# Reading a nanobody interface on a PIN family protein

The target is a putative PIN family toxin component of a toxin-antitoxin system from an unclassified Verrucomicrobiota organism, possibly a single domain of the protein: MKVVFDTNIVASACFWRGTPFDCLVAWAQGRCDAVVSPAILAEYHEILEELRLEYPNRKTVQWADALAGSALLVFPSERATGATTDFDDEMILECALAAEADYIITGDKKHLLPLIEYHGTRIITATVFLRLVAG

The starting binder is a 121-residue nanobody: QVQLQESGGGLVQAGGSLRLSCTYSGQLFGIVAMGWFRQAPGKERETVATIGTLVPDTQYADAVKGRFTISRDNAKDTVYLEMNSLKPEDTAVYYCASLRLPYSKYVATNWGQGTQVTVSS

The predicted pose of the binder on its target:
Amino acid sequence: MKVVFDTNIVASACFWRGTPFDCLVAWAQGRCDAVVSPAILAEYHEILEELRLEYPNRKTVQWADALAGSALLVFPSERATGATTDFDDEMILECALAAEADYIITGDKKHLLPLIEYHGTRIITATVFLRLVAG
Amino acid sequence: QVQLQESGGGLVQAGGSLRLSCTYSGQLFGIVAMGWFRQAPGKERETVATIGTLVPDTQYADAVKGRFTISRDNAKDTVYLEMNSLKPEDTAVYYCASLRLPYSKYVATNWGQGTQVTVSS
């Protein structure tokens, strides 16, 4: 199954041990195919730099670097303009569209989760995803 | 790029023990696991054990479960393979490798030169 991880999932997984962290562990164990785009990778690194300034002494796991080297890279050509009210969410939808992803994993109750799906890609929480890959 | 160097191989009697070391240099950018592989004469290279670089979860080939232990010391940039209760069929060249995860399968991207392990009966 192909999945796109929302920025907050990746950022949380880098800094804390919780459900987002467990989702990235499932990817590293080969239980799904993660998909990224250049825009998503840039967003991951931007948010991680902000968090490093806020938590400068916290040890982190380098999930964004691992994804950059091991995830499926796509180059979106279609814009998701107007699909949500948030530009940052548009790049997630664009990546999913280009990859024909099965899932977007997010905790965004305001913009992404209310969509339920986008062009055949289902939008689910980290908890739902972990149940799907439990074997 | 990651460069890998194995050491610790040698000749050992059946039932004996060895510890292999793999020292790596360079950054582990994009690497999700490190692994030990082996190749016996006339056989294809096979996975022995892997350890995650992001979390230290381990996996073992069935033939070595309970006898071999993979571990990692991040301070020394070294991955170890502790081999106990060695058998003649463990005789092989042992290779260390760095692994990426394209398409949900570990793929080796860099290899060491190998170290010979010979187990006499």

The site considered here includes two helical stretches of the target, one running from Phe21 to Gln29 and the other from Trp63 to Ser70, along with nearby loops and the strand residue Asp33. Residues are numbered sequentially along each chain, without an antibody numbering scheme.

All structures and binding effects described here are computed estimates, which only experiments could confirm. Each candidate is made from the parent, meaning the best design so far, and is compared with it. The first parent is the starting nanobody, which has no reliably predicted position on the target.

## The three CDR loops

Candidate 1 combines V55L in CDR2 with Y103W and S104G in CDR3, and predicted affinity decreases. Two side chains grow, while glycine makes CDR3 more flexible. Neither parent nor candidate docks convincingly, so contacts cannot explain the difference.

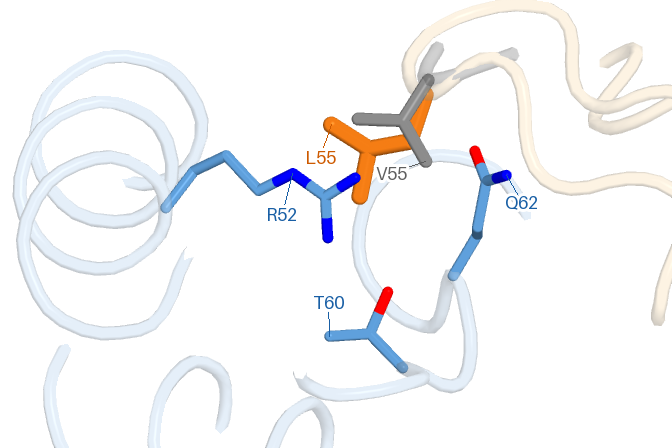
V55L near target Arg52, Thr60 and Gln62, with the old side chain gray, the new one orange and target residues blue, as in all close-ups. Each close-up shows one of several predicted models, with close polar atoms joined by dashes; some don't hold up in repeat predictions, and the text doesn't count them.

Candidate 2 carries V32I in CDR1 and L54F in CDR2, a pair predicted to be harmful. Both mutations enlarge a hydrophobic side chain. Extra nonpolar surface generally pays only when it can be buried, and the placement remains too uncertain to show whether it is.

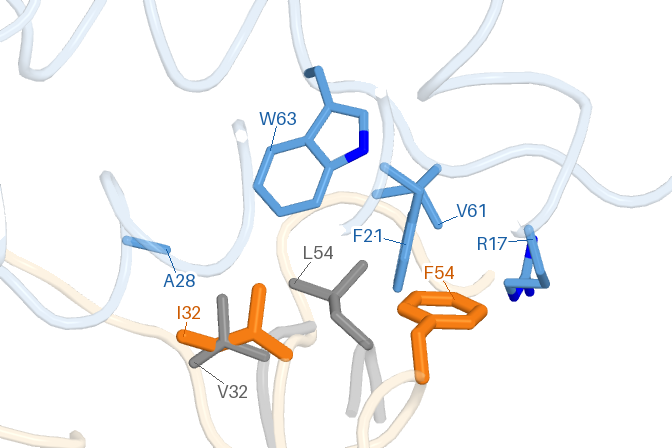
L54F and V32I with target Arg17, Phe21, Ala28, Val61 and Trp63.

With G30N, R100H and Y103I, candidate 3 has weaker predicted binding. CDR1 gives up a flexible glycine, and CDR3 loses a full positive charge and an aromatic ring. Again, no dependable interface appears.

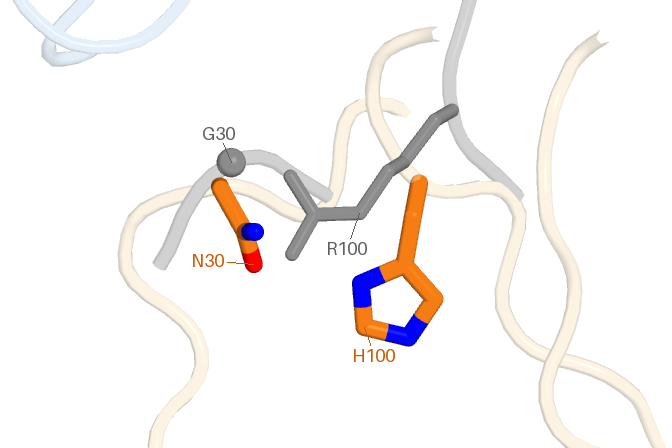
R100H and G30N, with no target residue near enough to draw.

Candidate 4 introduces V55I, R100Y and S104R, and predicted affinity falls. In effect, a positive charge moves along CDR3 while CDR2 becomes slightly bulkier. The binder's position stays unresolved.

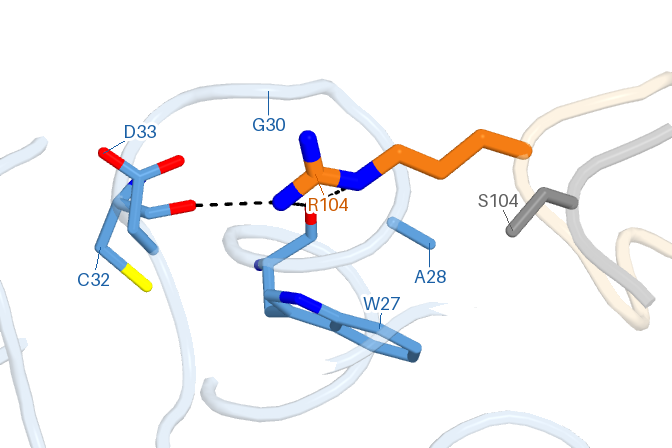
S104R beside target Trp27, Ala28, Gly30, Cys32 and Asp33.

The mutations G30V, D57S and Y103M in candidate 5 are predicted to be harmful. They restrict the CDR1 backbone, remove a charge from CDR2 and swap a CDR3 ring for a flexible chain. No trustworthy contacts are available to assign a cause.

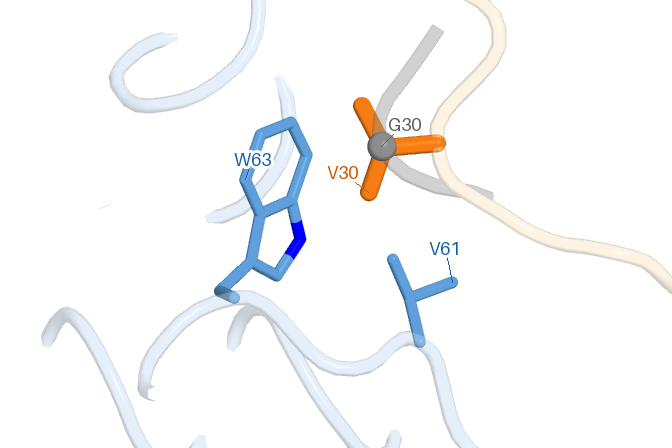
G30V near target Val61 and Trp63.

## CDR2 and CDR3

Candidate 6 pairs V55E with Y106R, and predicted binding is weaker. Charged side chains replace uncharged ones in both loops. Such groups need solvent or polar partners, but the model is too uncertain to show what they meet.

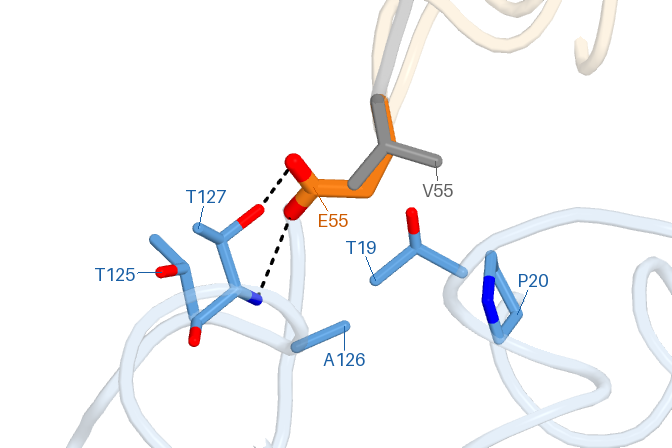
V55E with target Thr19, Pro20, Thr125, Ala126 and Thr127.

For candidate 7, with R100Q, Y103K and S104D, predicted affinity decreases. Redistributing the charges of CDR3 in this way still gives no credible docking.

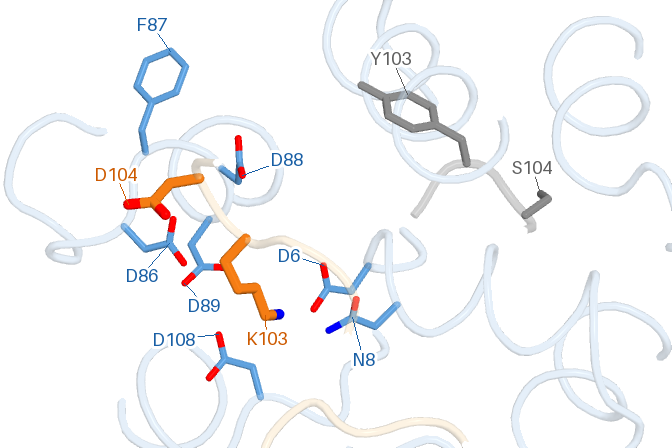
S104D and Y103K near target Asp6, Asn8, Phe87, Asp89 and Asp108.

Candidate 8 makes V55L, D57L and L101D, and the combination is predicted to be harmful. CDR2 becomes more hydrophobic and CDR3 less so, without a defined complex emerging. The starting nanobody remains the parent.

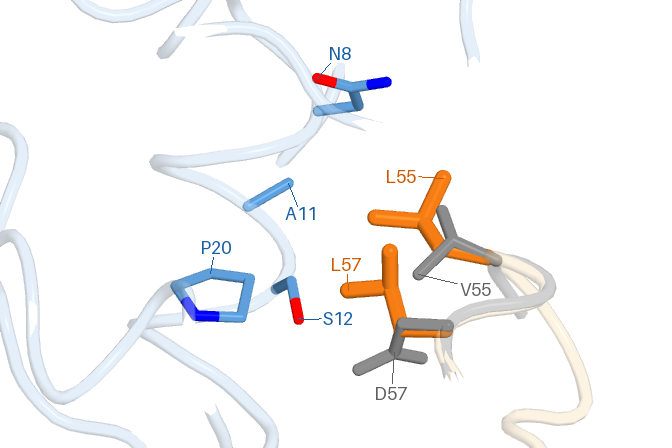
V55L and D57L with target Asn8, Ala11, Ser12 and Pro20.

Candidate 9 combines G52L and S104D, and predicted affinity increases. The binder now adopts a well-defined position. Its Leu52 rests against target Ala28, plausibly supplying nonpolar surface that glycine lacks. The backbone of binder Asp104 forms a hydrogen bond to target Asp33, although this brings two negative charges close together.

S104D also appears in candidate 7, so it does not secure docking in every setting, and neither mutation is tested alone. Candidate 9 becomes the parent.

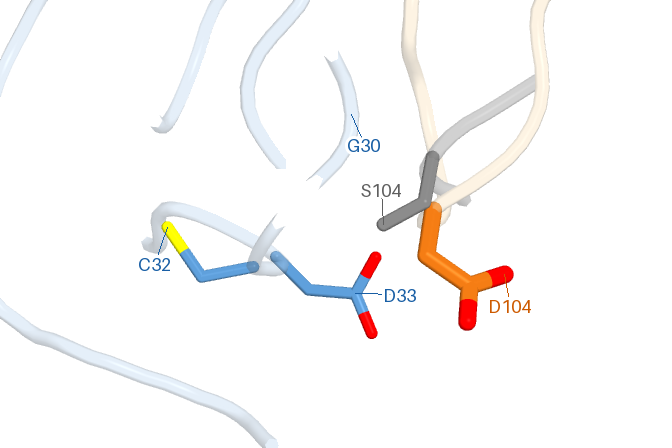
S104D beside target Gly30, Cys32 and Asp33.

In candidate 10, L54F, D57S and L101M make predicted binding much weaker. All three positions touch the target in the parent. Binder Leu54 lies against target Val61 and Trp63, and binder Asp57 hydrogen-bonds to target Gln29. Binder Leu101 contacts target Trp27, Ala28 and Gly30, and its backbone bonds to target Ser70.

The candidate no longer docks reliably. Disturbing several anchors at once may be more than this interface tolerates, and the parent is kept.

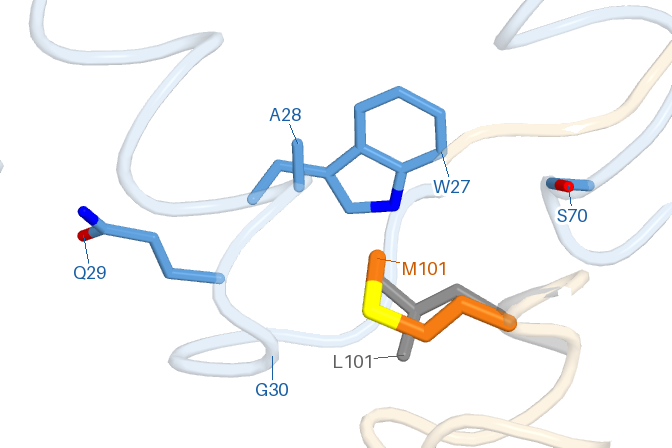
L101M with target Trp27, Ala28, Gln29, Gly30 and Ser70.

## CDR3 and its neighboring loops

Candidate 11 changes CDR3 through P102G, Y103F and K105R, which together are predicted to be helpful. In the parent, binder Pro102 grazes target Ser70 and Leu72, binder Tyr103 leans on Leu72, and binder Lys105 has no lasting partner. Afterward, binder Gly102 and Phe103 only brush target Asp33, and binder Arg105 just reaches target Gly30.

These light contacts do not explain the gain, but other loops shift too. Binder Phe29 moves from target Asp65 to Gly69, binder Leu52 gains contact with target Gln29, and binder Val55 with target Val61. Meanwhile binder Val32 leaves target Trp27, and binder Asp57 loses its hydrogen bond to Gln29. Replacing a rigid proline with glycine may let the whole binder settle differently. This is the new parent.

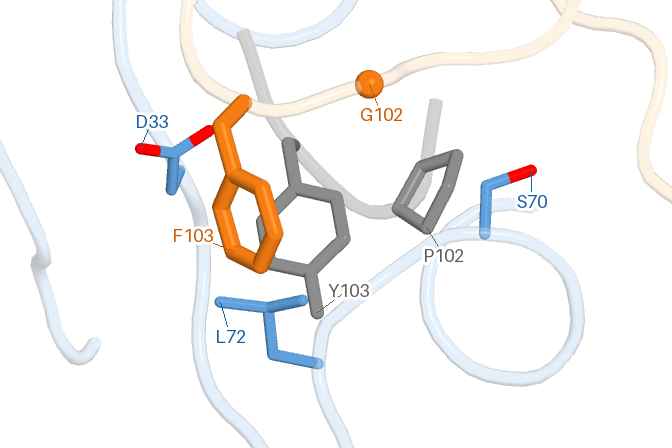
Y103F and P102G with target Asp33, Ser70 and Leu72.

Candidate 12 carries G30L, V55I and Y106L, and predicted affinity drops sharply. In the parent, the backbone of binder Gly30 bonds to target Ser70, and binder Val55 nestles against target Phe21, Val61 and Trp63. Binder Tyr106 lies over target Ala28 and Gln29 and hydrogen-bonds to the Ala28 backbone.

The mutations leave no defined complex. Added bulk at position 30 or 55 could crowd a close fit, and leucine cannot make the side-chain hydrogen bond of tyrosine, but these effects cannot be separated. The parent stays.

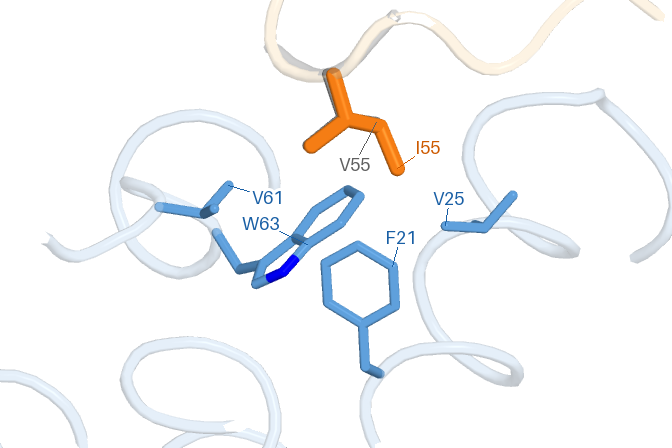
V55I among target Phe21, Val25, Val61 and Trp63.

Predicted binding is stronger for candidate 13, which has V32I, D57V and Y106R. Binder Val32 only skims target Ala28 and Ser70, whereas the longer Ile32 sits against target Trp27 and Ala28. At binder position 57, valine keeps the aspartate's contact with target Val25, probably a better match because no charge now lies against that nonpolar side chain.

Binder Arg106 retains contact with target Gln29 but gives up the tyrosine's interactions with Ala28. The bond from binder Gly30 to target Ser70 also disappears, as do the contacts of binder Leu52 with Gln29 and binder Leu101 with Ala28. Better hydrophobic matching may outweigh these losses. V32I and Y106R each fare poorly in earlier combinations on the undocked start, which suggests that context matters. All three mutations are carried forward.

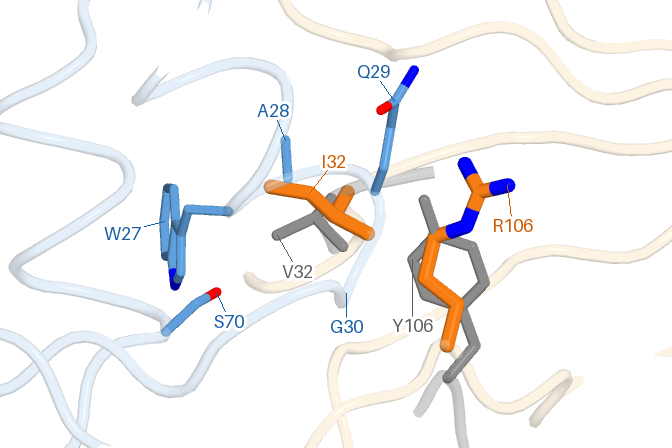
Y106R and V32I with target Trp27, Ala28, Gln29, Gly30 and Ser70.

## The surfaces around target Trp27 and Trp63

Candidate 14 combines I32F, L54F and G102I and is predicted to be very harmful. In the parent, binder Ile32 fits against target Trp27 and Ala28, binder Leu54 against target Val61 and Trp63, and binder Gly102 passes lightly by target Asp33. With all three enlarged, the docking becomes unreliable. A ring may be too large at position 32, or isoleucine may restrict the CDR3 backbone. The parent is unchanged.

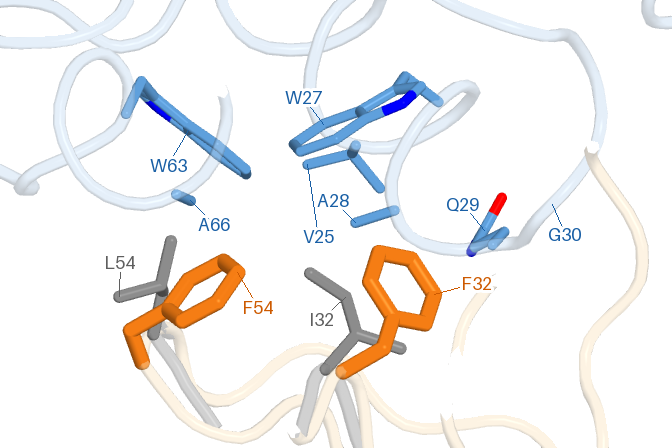
L54F and I32F with target Val25, Trp27, Ala28, Trp63 and Ala66.

With L52I, L101E and D104F in candidate 15, predicted affinity decreases greatly. The parent's Leu52 covers target Ala28 and its Leu101 covers target Trp27. Its Asp104 hydrogen-bonds to the backbone of target Met1 while keeping its own backbone bond to target Asp33.

The candidate has no secure placement. Glutamate puts a charge where leucine meets an aromatic ring, phenylalanine cannot replace the bond to Met1, and isoleucine branches closer to the backbone. Any of these could cost more than is saved by removing the repulsion with Asp33, and the parent is retained.

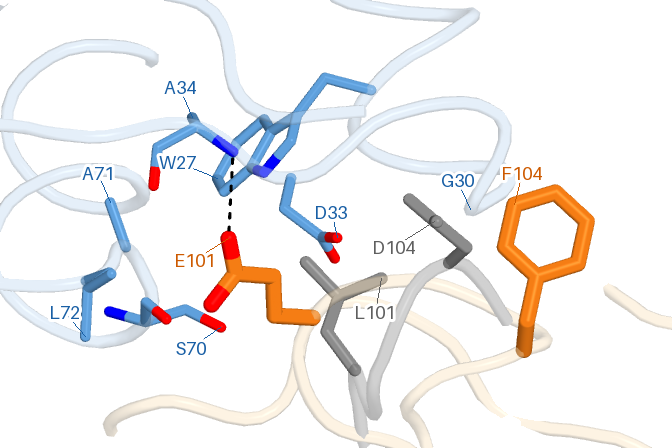
L101E and D104F with target Trp27, Gly30, Asp33, Ser70 and Leu72.

Candidate 16 makes L54F and P56D in CDR2, and predicted affinity rises. Binder Phe54 keeps the leucine's contacts with target Val61 and Trp63 and extends them to Gln62 and Ala66. Neither proline nor aspartate at binder position 56 touches the target consistently, while binder Val57 newly reaches target Phe21.

The broader ring contact is a plausible source of the gain. However, L54F also occurs in candidates 2, 10 and 14, all with weaker predicted binding. Their other mutations may mask its benefit, or losing Pro56 may allow the loop to seat the ring. The pair passes into the new parent.

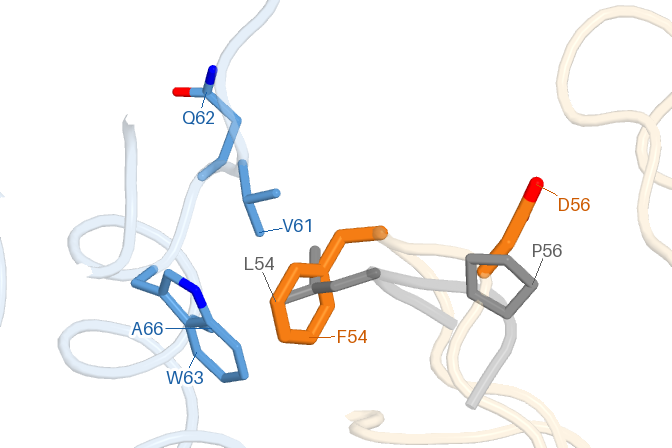
L54F and P56D with target Val61, Gln62, Trp63 and Ala66.

Candidate 17 introduces V55M and Q59H, and predicted binding is far weaker. In the parent, binder Val55 sits against target Phe21 and Val61, and binder Gln59 lies along target Gln29. After the change, no reliable complex is found. Methionine may be too long for the space, or histidine may fit Gln29 poorly. Neither mutation is kept.

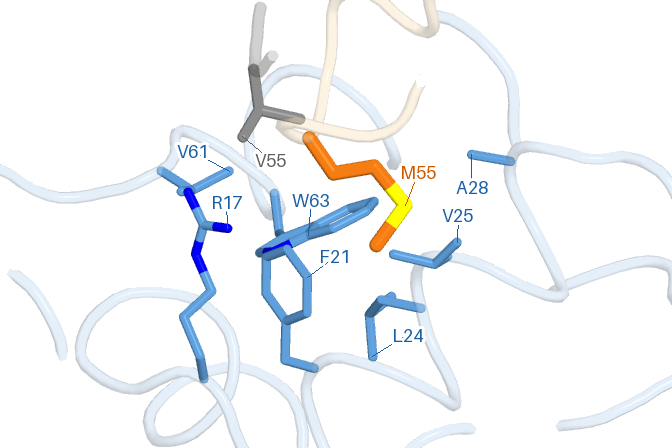
V55M with target Phe21, Leu24, Val25, Val61 and Trp63.

## The whole interface

The best design overall is candidate 16, with a confidently modelled interface and much stronger predicted binding than the start: QVQLQESGGGLVQAGGSLRLSCTYSGQLFGIIAMGWFRQAPGKERETVATILTFVDVTQYADAVKGRFTISRDNAKDTVYLEMNSLKPEDTAVYYCASLRLGFDRRVATNWGQGTQVTVSS

It carries V32I, G52L, L54F, P56D, D57V, P102G, Y103F, S104D, K105R and Y106R.

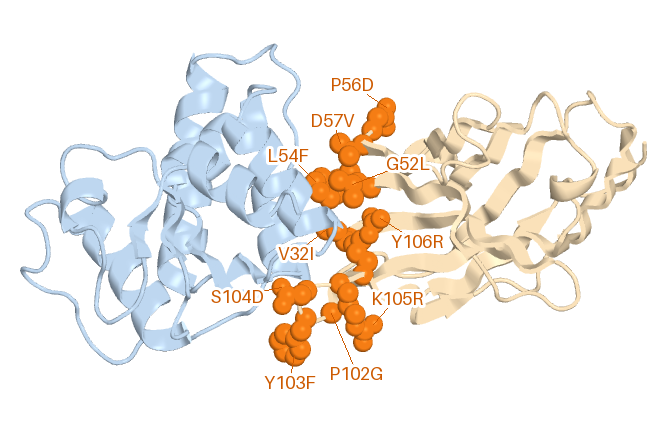
The final complex, with the target pale blue, the binder pale orange and side chains that differ from the start as orange spheres.

The predictions favor a binder that covers this target's helices with well-fitted hydrophobic side chains. In CDR2, Phe54 spreads over target Val61, Gln62, Trp63 and Ala66, while the compact Val55 and Val57 meet target Phe21 and, respectively, Val61 and Val25. Medium-sized aliphatic residues at binder positions 32, 52 and 101 cover target Trp27 and Ala28. The rings of binder Phe29 and Phe103 rest on target Gly69 and Leu72.

Polar residues complete the modelled interface. Binder Gln59 and Arg106 lie against target Gln29, and binder Arg105 makes a backbone-to-backbone hydrogen bond with target Gly30. Binder Asp104 bonds to target Met1 and Asp33, despite the nearby like charge.

The predictions argue against replacing binder Val55 or Leu101, since every candidate that does so has weaker predicted binding. They also discourage an aromatic ring at binder position 32 or 104 and bulky replacements for the glycines at 30 and 102. Because every candidate combines mutations, these preferences are inferences from combinations.